Shaping a minibinder against an FkbM methyltransferase

A tryptophan on one of the target's helices marks this site, with aromatic and aliphatic neighbors and charged residues around the rim. The target is a methyltransferase FkbM domain-containing protein from Bacteroidota, and the binder is a 65-residue helical miniprotein. Every structure and outcome here is predicted by computer, and none is measured.

Target sequence: MSLIKRKVLNKMAFWISYVKLIPILRKIDSSSFIIDCGANIGDICALFLTKNASIIAFEPDPMAYKLLVDRFEGNPNITCHNKAVSDEDCTAKLYFHTEQHQNSHSAYTVSSSIVKNKVNINSLNSIEVEAVDLDRYISNLNRWVDILKMDVEGAEIDILEKMIQNKTYQNIGLILVETHETKIPGHHKKVAAIKATIDKLKIKNIKLNWI

Starting binder: VSVEDMTADEILLVIRAMAERYVREHGRQPDELTDLLRRAEAAARAGDPEEARRVFYELLEFIAR

The two are predicted to dock like this:
């Protein structure tokens, strides 16, 4: 595939994600409360802010986090945390290529991920980041959450399992989960198991394949 | 939902997001991009989703070149 065709396909995939958000945005207004886990540089947050929704955003990558905060400086509707989310409060490793983190701000936001199971990849570097128990965090808010978006590359299934066990999903209007990371051993089995649980319990507000 | 099912206002929202990202990536807003935005805004005021869709695809071509 030529570089030009790859660039066109990447741009189309991104805008298709925006189009998929339109039906959701139809239901959002200034009373809406959004939690965005894996906010990156805030492209999705920006869409919800056009509706004056309130947002809590989590972004563990310090470089992406700085861009996120700078983008929305002075906006009272968004609060940003330089933390990952997980099924427990912990320290997690965030993996990236060295060049991305040191010298290319735009590049690091694409390649950063949290991986709990290590692979032997000599080109990868990591930093330690604080991770928040998302289930506990949401439960302690004592507040209805209209949308929870999770793009957290590896932690999503463990978080969902805990939220289902504790029934935390019942206090959330819509849960959107990206499960596109396929390089984690056993991930397909975990996705299949959680899908079966969701179907058995007739849970209607968790969307695992919205991409 | 596809672009074919969107109102002109909804298509304008996407077009504005596309333009904002272009400016962030390239550091400027070329006249052609400004003209596309003006057409999309006029299409939204007119309630003309067909024209808004034409602008959306023209913007995709502009971004891709």
């Amino acid at each position: 595939m030529s570089l030009i065709k790859r660039k066109v396909l990447n741009k189309m995939a991104f805008w298709i994600s925006y189009v998929k958000l339109i039906p959701i945005l139809r239901k959002i207004d200034s009373s809406s409360f959004i939690i965005d886990c894996g906010a990156n540089i805030g492209d999705i947050c920006a869409l919800f802010l056009t509706k004056n929704a309130s947002i809590i955003a989590f972004e563990p990558d310090p470089m992406a986090y700085k861009l996120l905060v700078d983008r929305f400086e002075g906006n009272p509707n968004i609060t940003c945390h330089n933390k990952a989310v997980s099924d427990e409060d912990c320290t997690a490793k965030l993996y990236f290529h060295t060049e991305q983190h040191q010298n290319s701000h735009s590049a690091y936001t694409v390649s950063s991920s949290i991986v709990k199971n290590k692979v032997n990849i000599n080109s990868l570097n990591s930093i330690e980041v604080e991770a928040v128990d998302l289930d506990r965090y949401i439960s302690n808010l004592n507040r209805w959450v209209d949308i929870l978006k999770m793009d957290v590359e590896g932690a999503e299934i463990d978080i969902l399992e805990k939220m289902i066990q504790n029934k935390t999903y019942q206090n959330i209007g819509l849960i959107l989960v990206e499960t596109h990371e396929t390089k984690i051993p056993g991930h397909h089995k975990k996705v299949a198991a959680i899908k079966a649980t969701i179907d058995k319990l007739k849970i209607k507000n968790i969307k695992l394949n919205w991409i | 939902v596809s672009v074919e099912d969107m109102t002109a206002d909804e298509i304008l929202l996407v077009i504005r997001a596309m333009a904002e990202r272009y400016v962030r990536e390239h550091g400027r807003q070329p006249d052609e991009l400004t003209d596309l935005l003006r057409r999309a805004e006029a299409a939204a005021r007119a309630g003309d989703p067909e024209e808004a869709r034409r602008v959306f695809y023209e913007l995709l071509e502009f971004i891709a070149r």

At the outset, the binder's first helix lies across the target's Trp15, Tyr18 and Ile22. Each candidate makes replacements in the parent, the best binder so far, and is compared with it.

What happens with leucine in place of Val3, arginine in place of Glu20 and leucine in place of Ile63? The result is a predicted loss, with no reliable pose. Val3 only grazed the target's Val19, and Ile63 rested on its Lys11. Glu20 paired with the target's Arg71, so arginine may turn attraction into repulsion, though no replacement is tested alone.

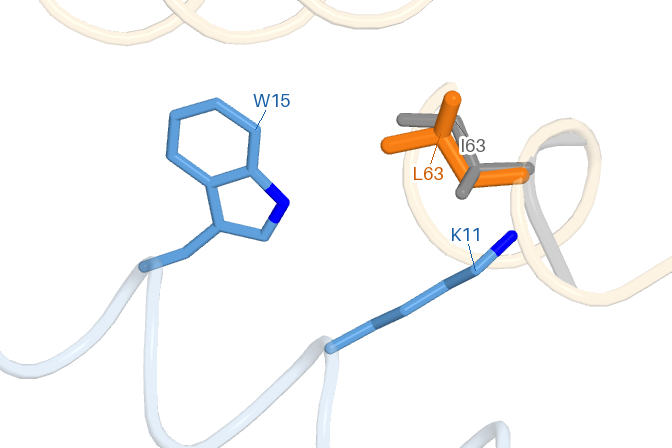
Leucine in place of Ile63 near the target's Lys11 and Trp15, overlaid on the parent's pose, with the old side chain gray, the new one orange and target residues blue. In every panel, a dashed line is a polar contact in that particular model; some don't hold up in repeat predictions, and the text doesn't count them.

How does histidine fare in place of Ala17? It brings a predicted gain and becomes the parent. Alanine, on the first helix, touched only the target's Tyr18. Histidine reaches the target's Trp15 and Leu47 too, and hydrogen-bonds to Tyr18, suggesting room for a larger, polar ring.

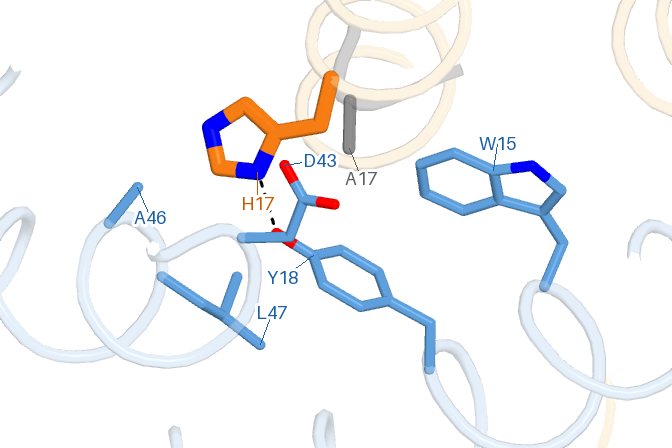
Histidine in place of Ala17 among the target's Trp15, Tyr18 and Leu47.

What about lysine in place of Arg24? A large predicted loss follows, and no dependable pose emerges. The parent's Arg24 lies near the target's like-charged Arg71, which hardly explains this. It paired with the target's Asp43 in the starting design, so arginine's reach and broad charged tip may matter.

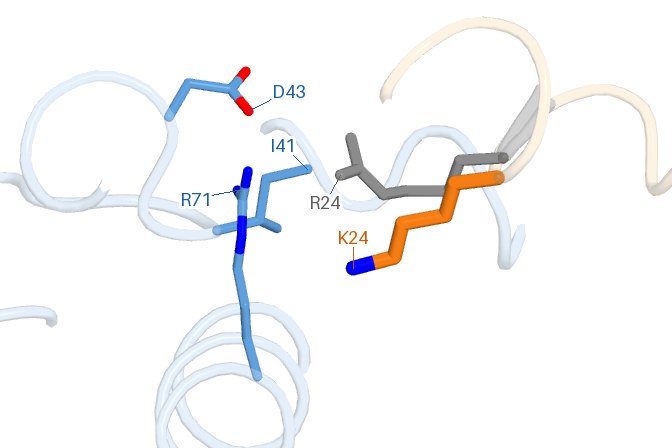
Lysine in place of Arg24 near the target's Asp43 and Arg71.

What does glutamine do in place of Glu10? It causes a large predicted loss and leaves the pose uncertain. On the first helix, Glu10 leaned on the target's Ile22 and formed a salt bridge with its Arg26. Glutamine is similar in size but neutral, which points to the charge.

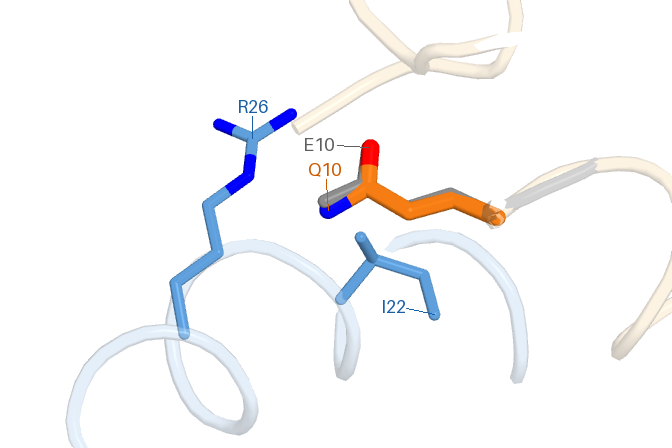
Glutamine in place of Glu10, overlaid on the parent's pose beside the target's Ile22 and Arg26.

What comes of lysine in place of Ser2, phenylalanine in place of Met18 and threonine in place of Ala64? Together they give a large predicted loss, without a trustworthy pose. Ser2 and Ala64 scarcely met the target, while Met18 lay against its Trp15. A rigid ring might crowd that spot, but the cause cannot be isolated.

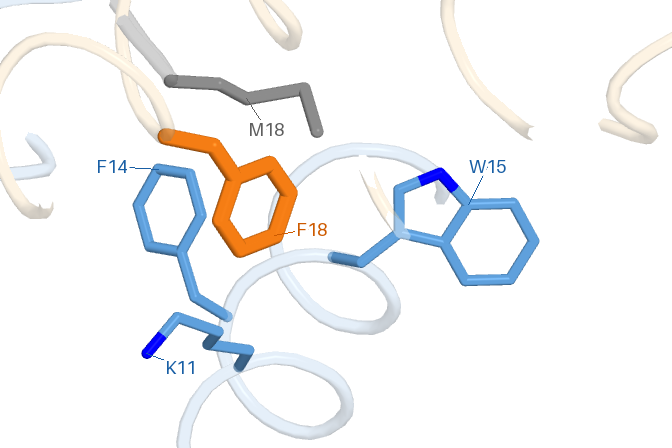
Phenylalanine in place of Met18 near the target's Phe14 and Trp15.

How does lysine do in place of Leu60? This is a predicted gain, and it is carried forward. Both side chains, on the third helix, touch the target's Trp15, and lysine's long stem and positive tip can suit an aromatic ring. The pose also shifts, bringing the binder's Met18 onto the target's Phe14 and Tyr18, which may contribute.

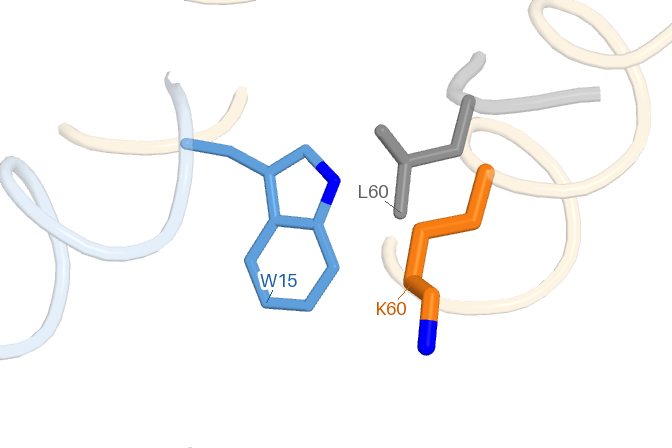
Lysine in place of Leu60 beside the target's Trp15.

What follows from threonine in place of Met18? The prediction is essentially unchanged, so the parent stays. Methionine touched the target's Phe14, Trp15 and Tyr18. Threonine meets the target's Met12 in a different pose, so the tie says little about its fit in the original spot.

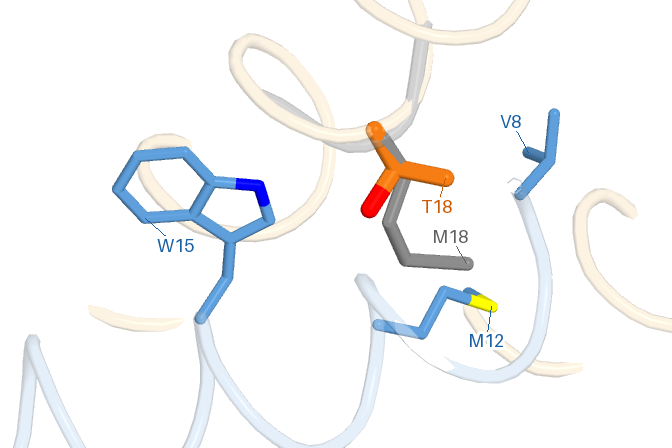
Threonine in place of Met18 near the target's Met12 and Trp15, with the parent overlaid on the new pose.

What about glutamine in place of Asp5 with asparagine in place of Leu12? The pair yields a predicted gain, and both are kept. Position 5, in the opening loop, hydrogen-bonds through its backbone to the target's Arg26 either way, and position 12 has no stable target contact. The contacts leave this unexplained.

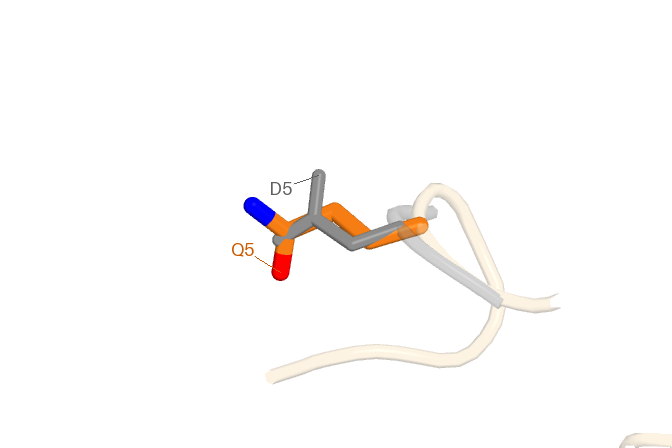
Glutamine in place of Asp5, with no target residue near enough to draw.

How does aspartate in place of Glu10 combine with histidine in place of Arg21? The predicted loss is large, and no pose is convincing. Glu10 paired with the target's Arg26, while Arg21 paired with its Asp43 and touched its Phe14. Aspartate is shorter and histidine mostly neutral, so either salt bridge, or both, may fail.

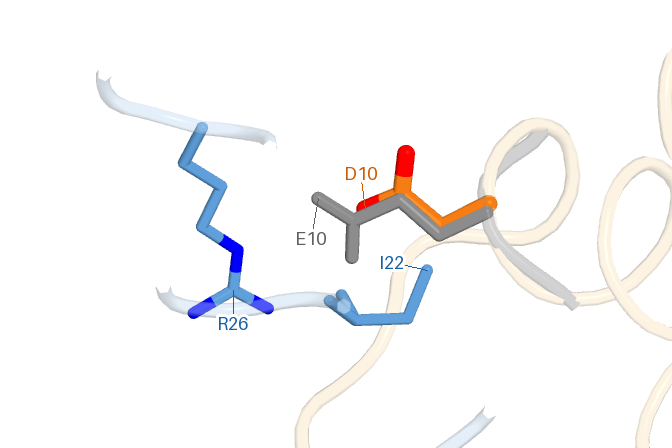
Aspartate in place of Glu10, overlaid on the parent's pose near the target's Ile22 and Arg26.

How does threonine in place of Met18 fare in the present parent? Here it is a predicted loss. The shorter side chain keeps the target's Phe14 and Trp15 but gives up its Tyr18. Reduced packing may contribute, though the earlier tie suggests that context matters.

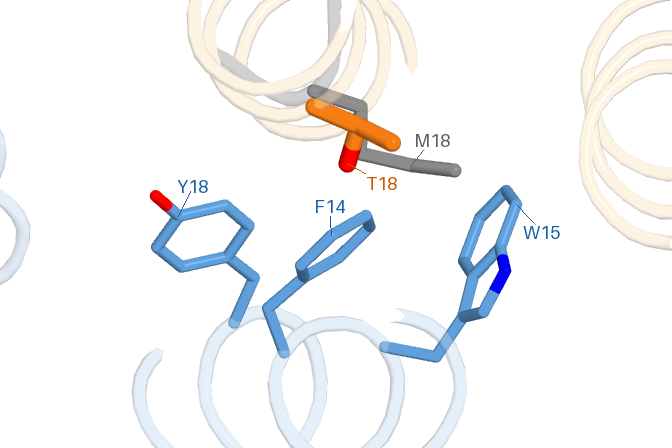
Threonine in place of Met18 beside the target's Phe14, Trp15 and Tyr18.

What does isoleucine do in place of Glu10? It produces a large predicted loss, with no settled pose. Isoleucine could in principle pack against the target's Ile22, as glutamate did, but cannot pair with its Arg26. Like glutamine, it suggests that the charge is needed.

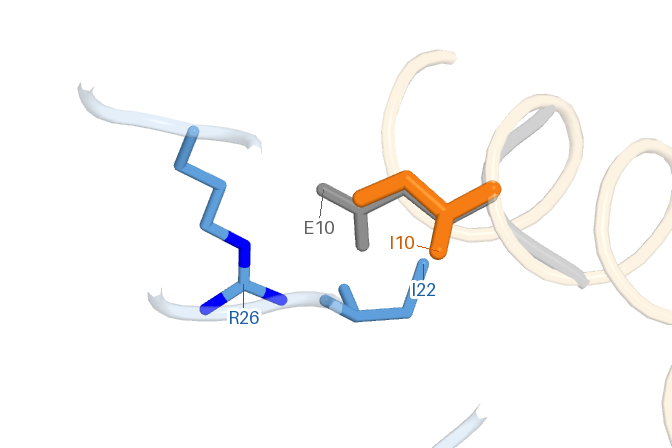
Isoleucine in place of Glu10, overlaid on the parent's pose by the target's Ile22 and Arg26.

What happens with alanine in place of Tyr57? A predicted gain makes this the new parent. Neither residue, on the third helix, holds a lasting target contact, so the interface offers no explanation. Alanine may simply favor the helix.

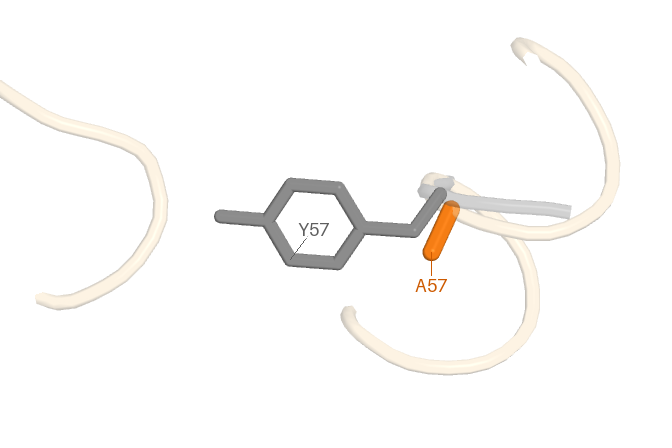
Alanine in place of Tyr57, with no target residue within drawing range.

What comes of methionine in place of Val1, threonine in place of Met18 and leucine in place of Phe62? The outcome is a predicted gain, and all three pass to the parent. The binder's Met1 keeps the target's Pro23 and adds its Arg26, while the binder's Phe56 picks up the target's Val19. Thr18 again lacks the target's Tyr18, and position 62 remains without steady contact. No single replacement can take the credit, especially as threonine alone did not help earlier parents.

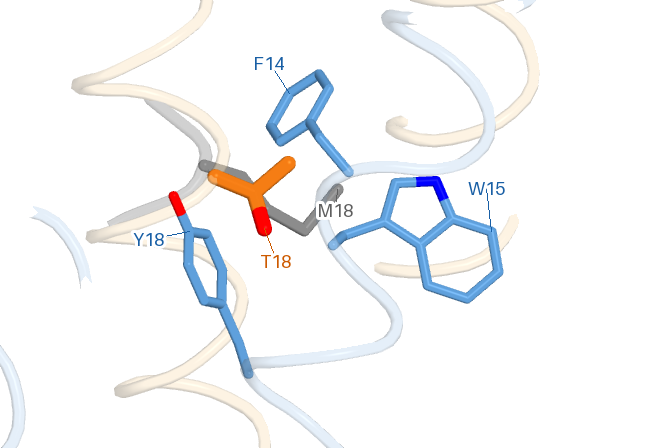
Threonine in place of Met18 with the target's Phe14, Trp15 and Tyr18.

How does leucine fare in place of Glu25? It leads to a large predicted loss. Glu25, on the first helix, had no persistent target contact. Leucine finds the target's Leu9, but the pose shifts, and the binder's Thr18 and Arg21 lose their packing on the target's aromatic rings. A new contact need not mean a better fit.

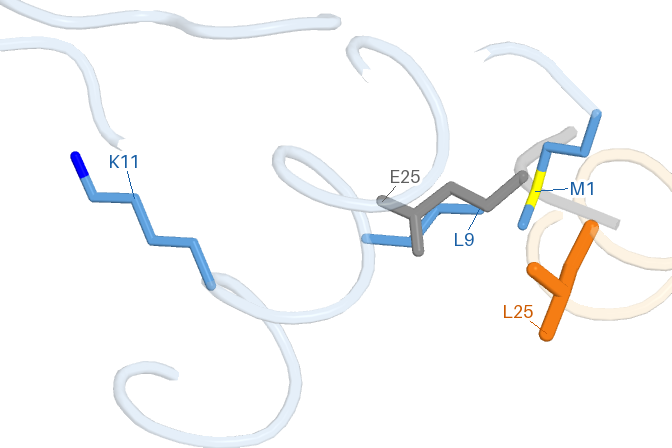
Leucine in place of Glu25 near the target's Leu9 and Lys11.

And lysine in place of Glu25? This too is a large predicted loss. Lysine only brushes the target's Phe14, and contacts added elsewhere do not explain the drop. Both replacements remove a negative charge, which may support the binder's helix or complement the target's nearby Lys11.

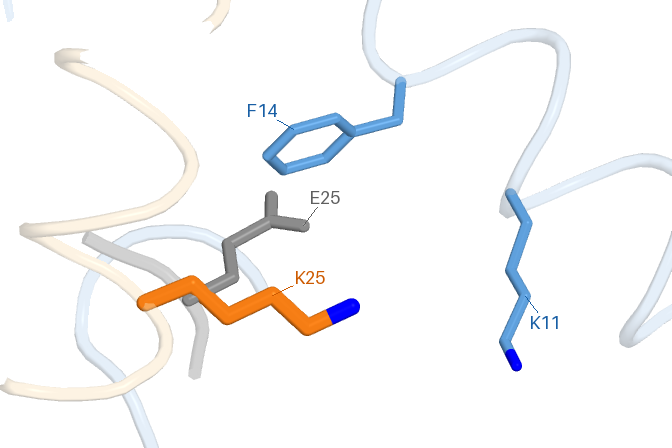
Lysine in place of Glu25 near the target's Lys11 and Phe14.

What about leucine in place of Phe56? The candidate shows a large predicted loss. From the third helix, phenylalanine lay against the target's Trp15 and Val19. Leucine holds neither, probably because it lacks the ring's reach and flat surface.

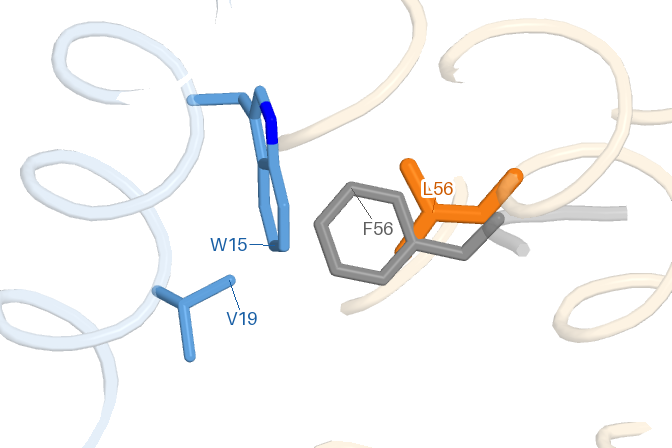
Leucine in place of Phe56 near the target's Trp15 and Val19.

The best design overall carries Met1, Gln5, Asn12, His17, Thr18, Ala57, Lys60 and Leu62. It represents a large predicted gain over the start, with a confidently modelled interface.

Final binder: MSVEQMTADEINLVIRHTAERYVREHGRQPDELTDLLRRAEAAARAGDPEEARRVFAELKELIAR

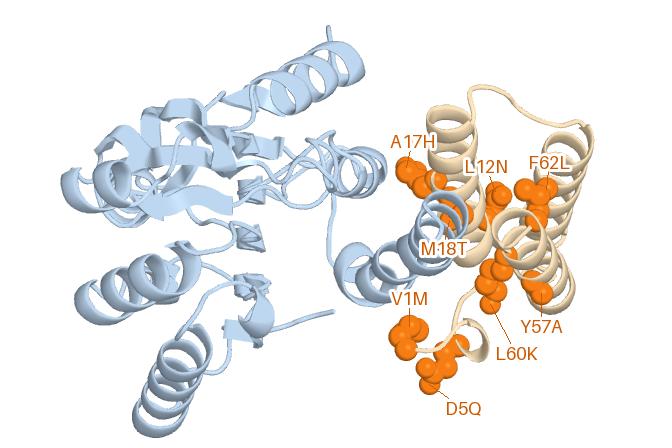
The final complex, with the target pale blue, the binder pale orange and side chains that differ from the start as orange spheres.

The predictions favor a binder that covers the target's hydrophobic center and pairs with its charged rim. The target's Trp15 suits an aromatic ring at binder position 56 and lysine at 60, while its Tyr18 and Leu47 suit histidine at 17. The binder's Leu13, Val14 and Ile63 supply further nonpolar packing, though their individual worth is untested. Position 18 accepts methionine or, depending on context, threonine.

At the rim, the predictions favor glutamate at binder position 10 for the target's Arg26 and arginine at 24 near its Asp43. The binder's Glu20 and Arg21 also form salt bridges, to the target's Arg71 and Asp43 respectively, but were changed only alongside other residues. The models argue against neutralizing binder position 10, substituting lysine at 24, shrinking the ring at 56 to leucine, or trading Glu25 for leucine or lysine, even though that glutamate has no steady target contact.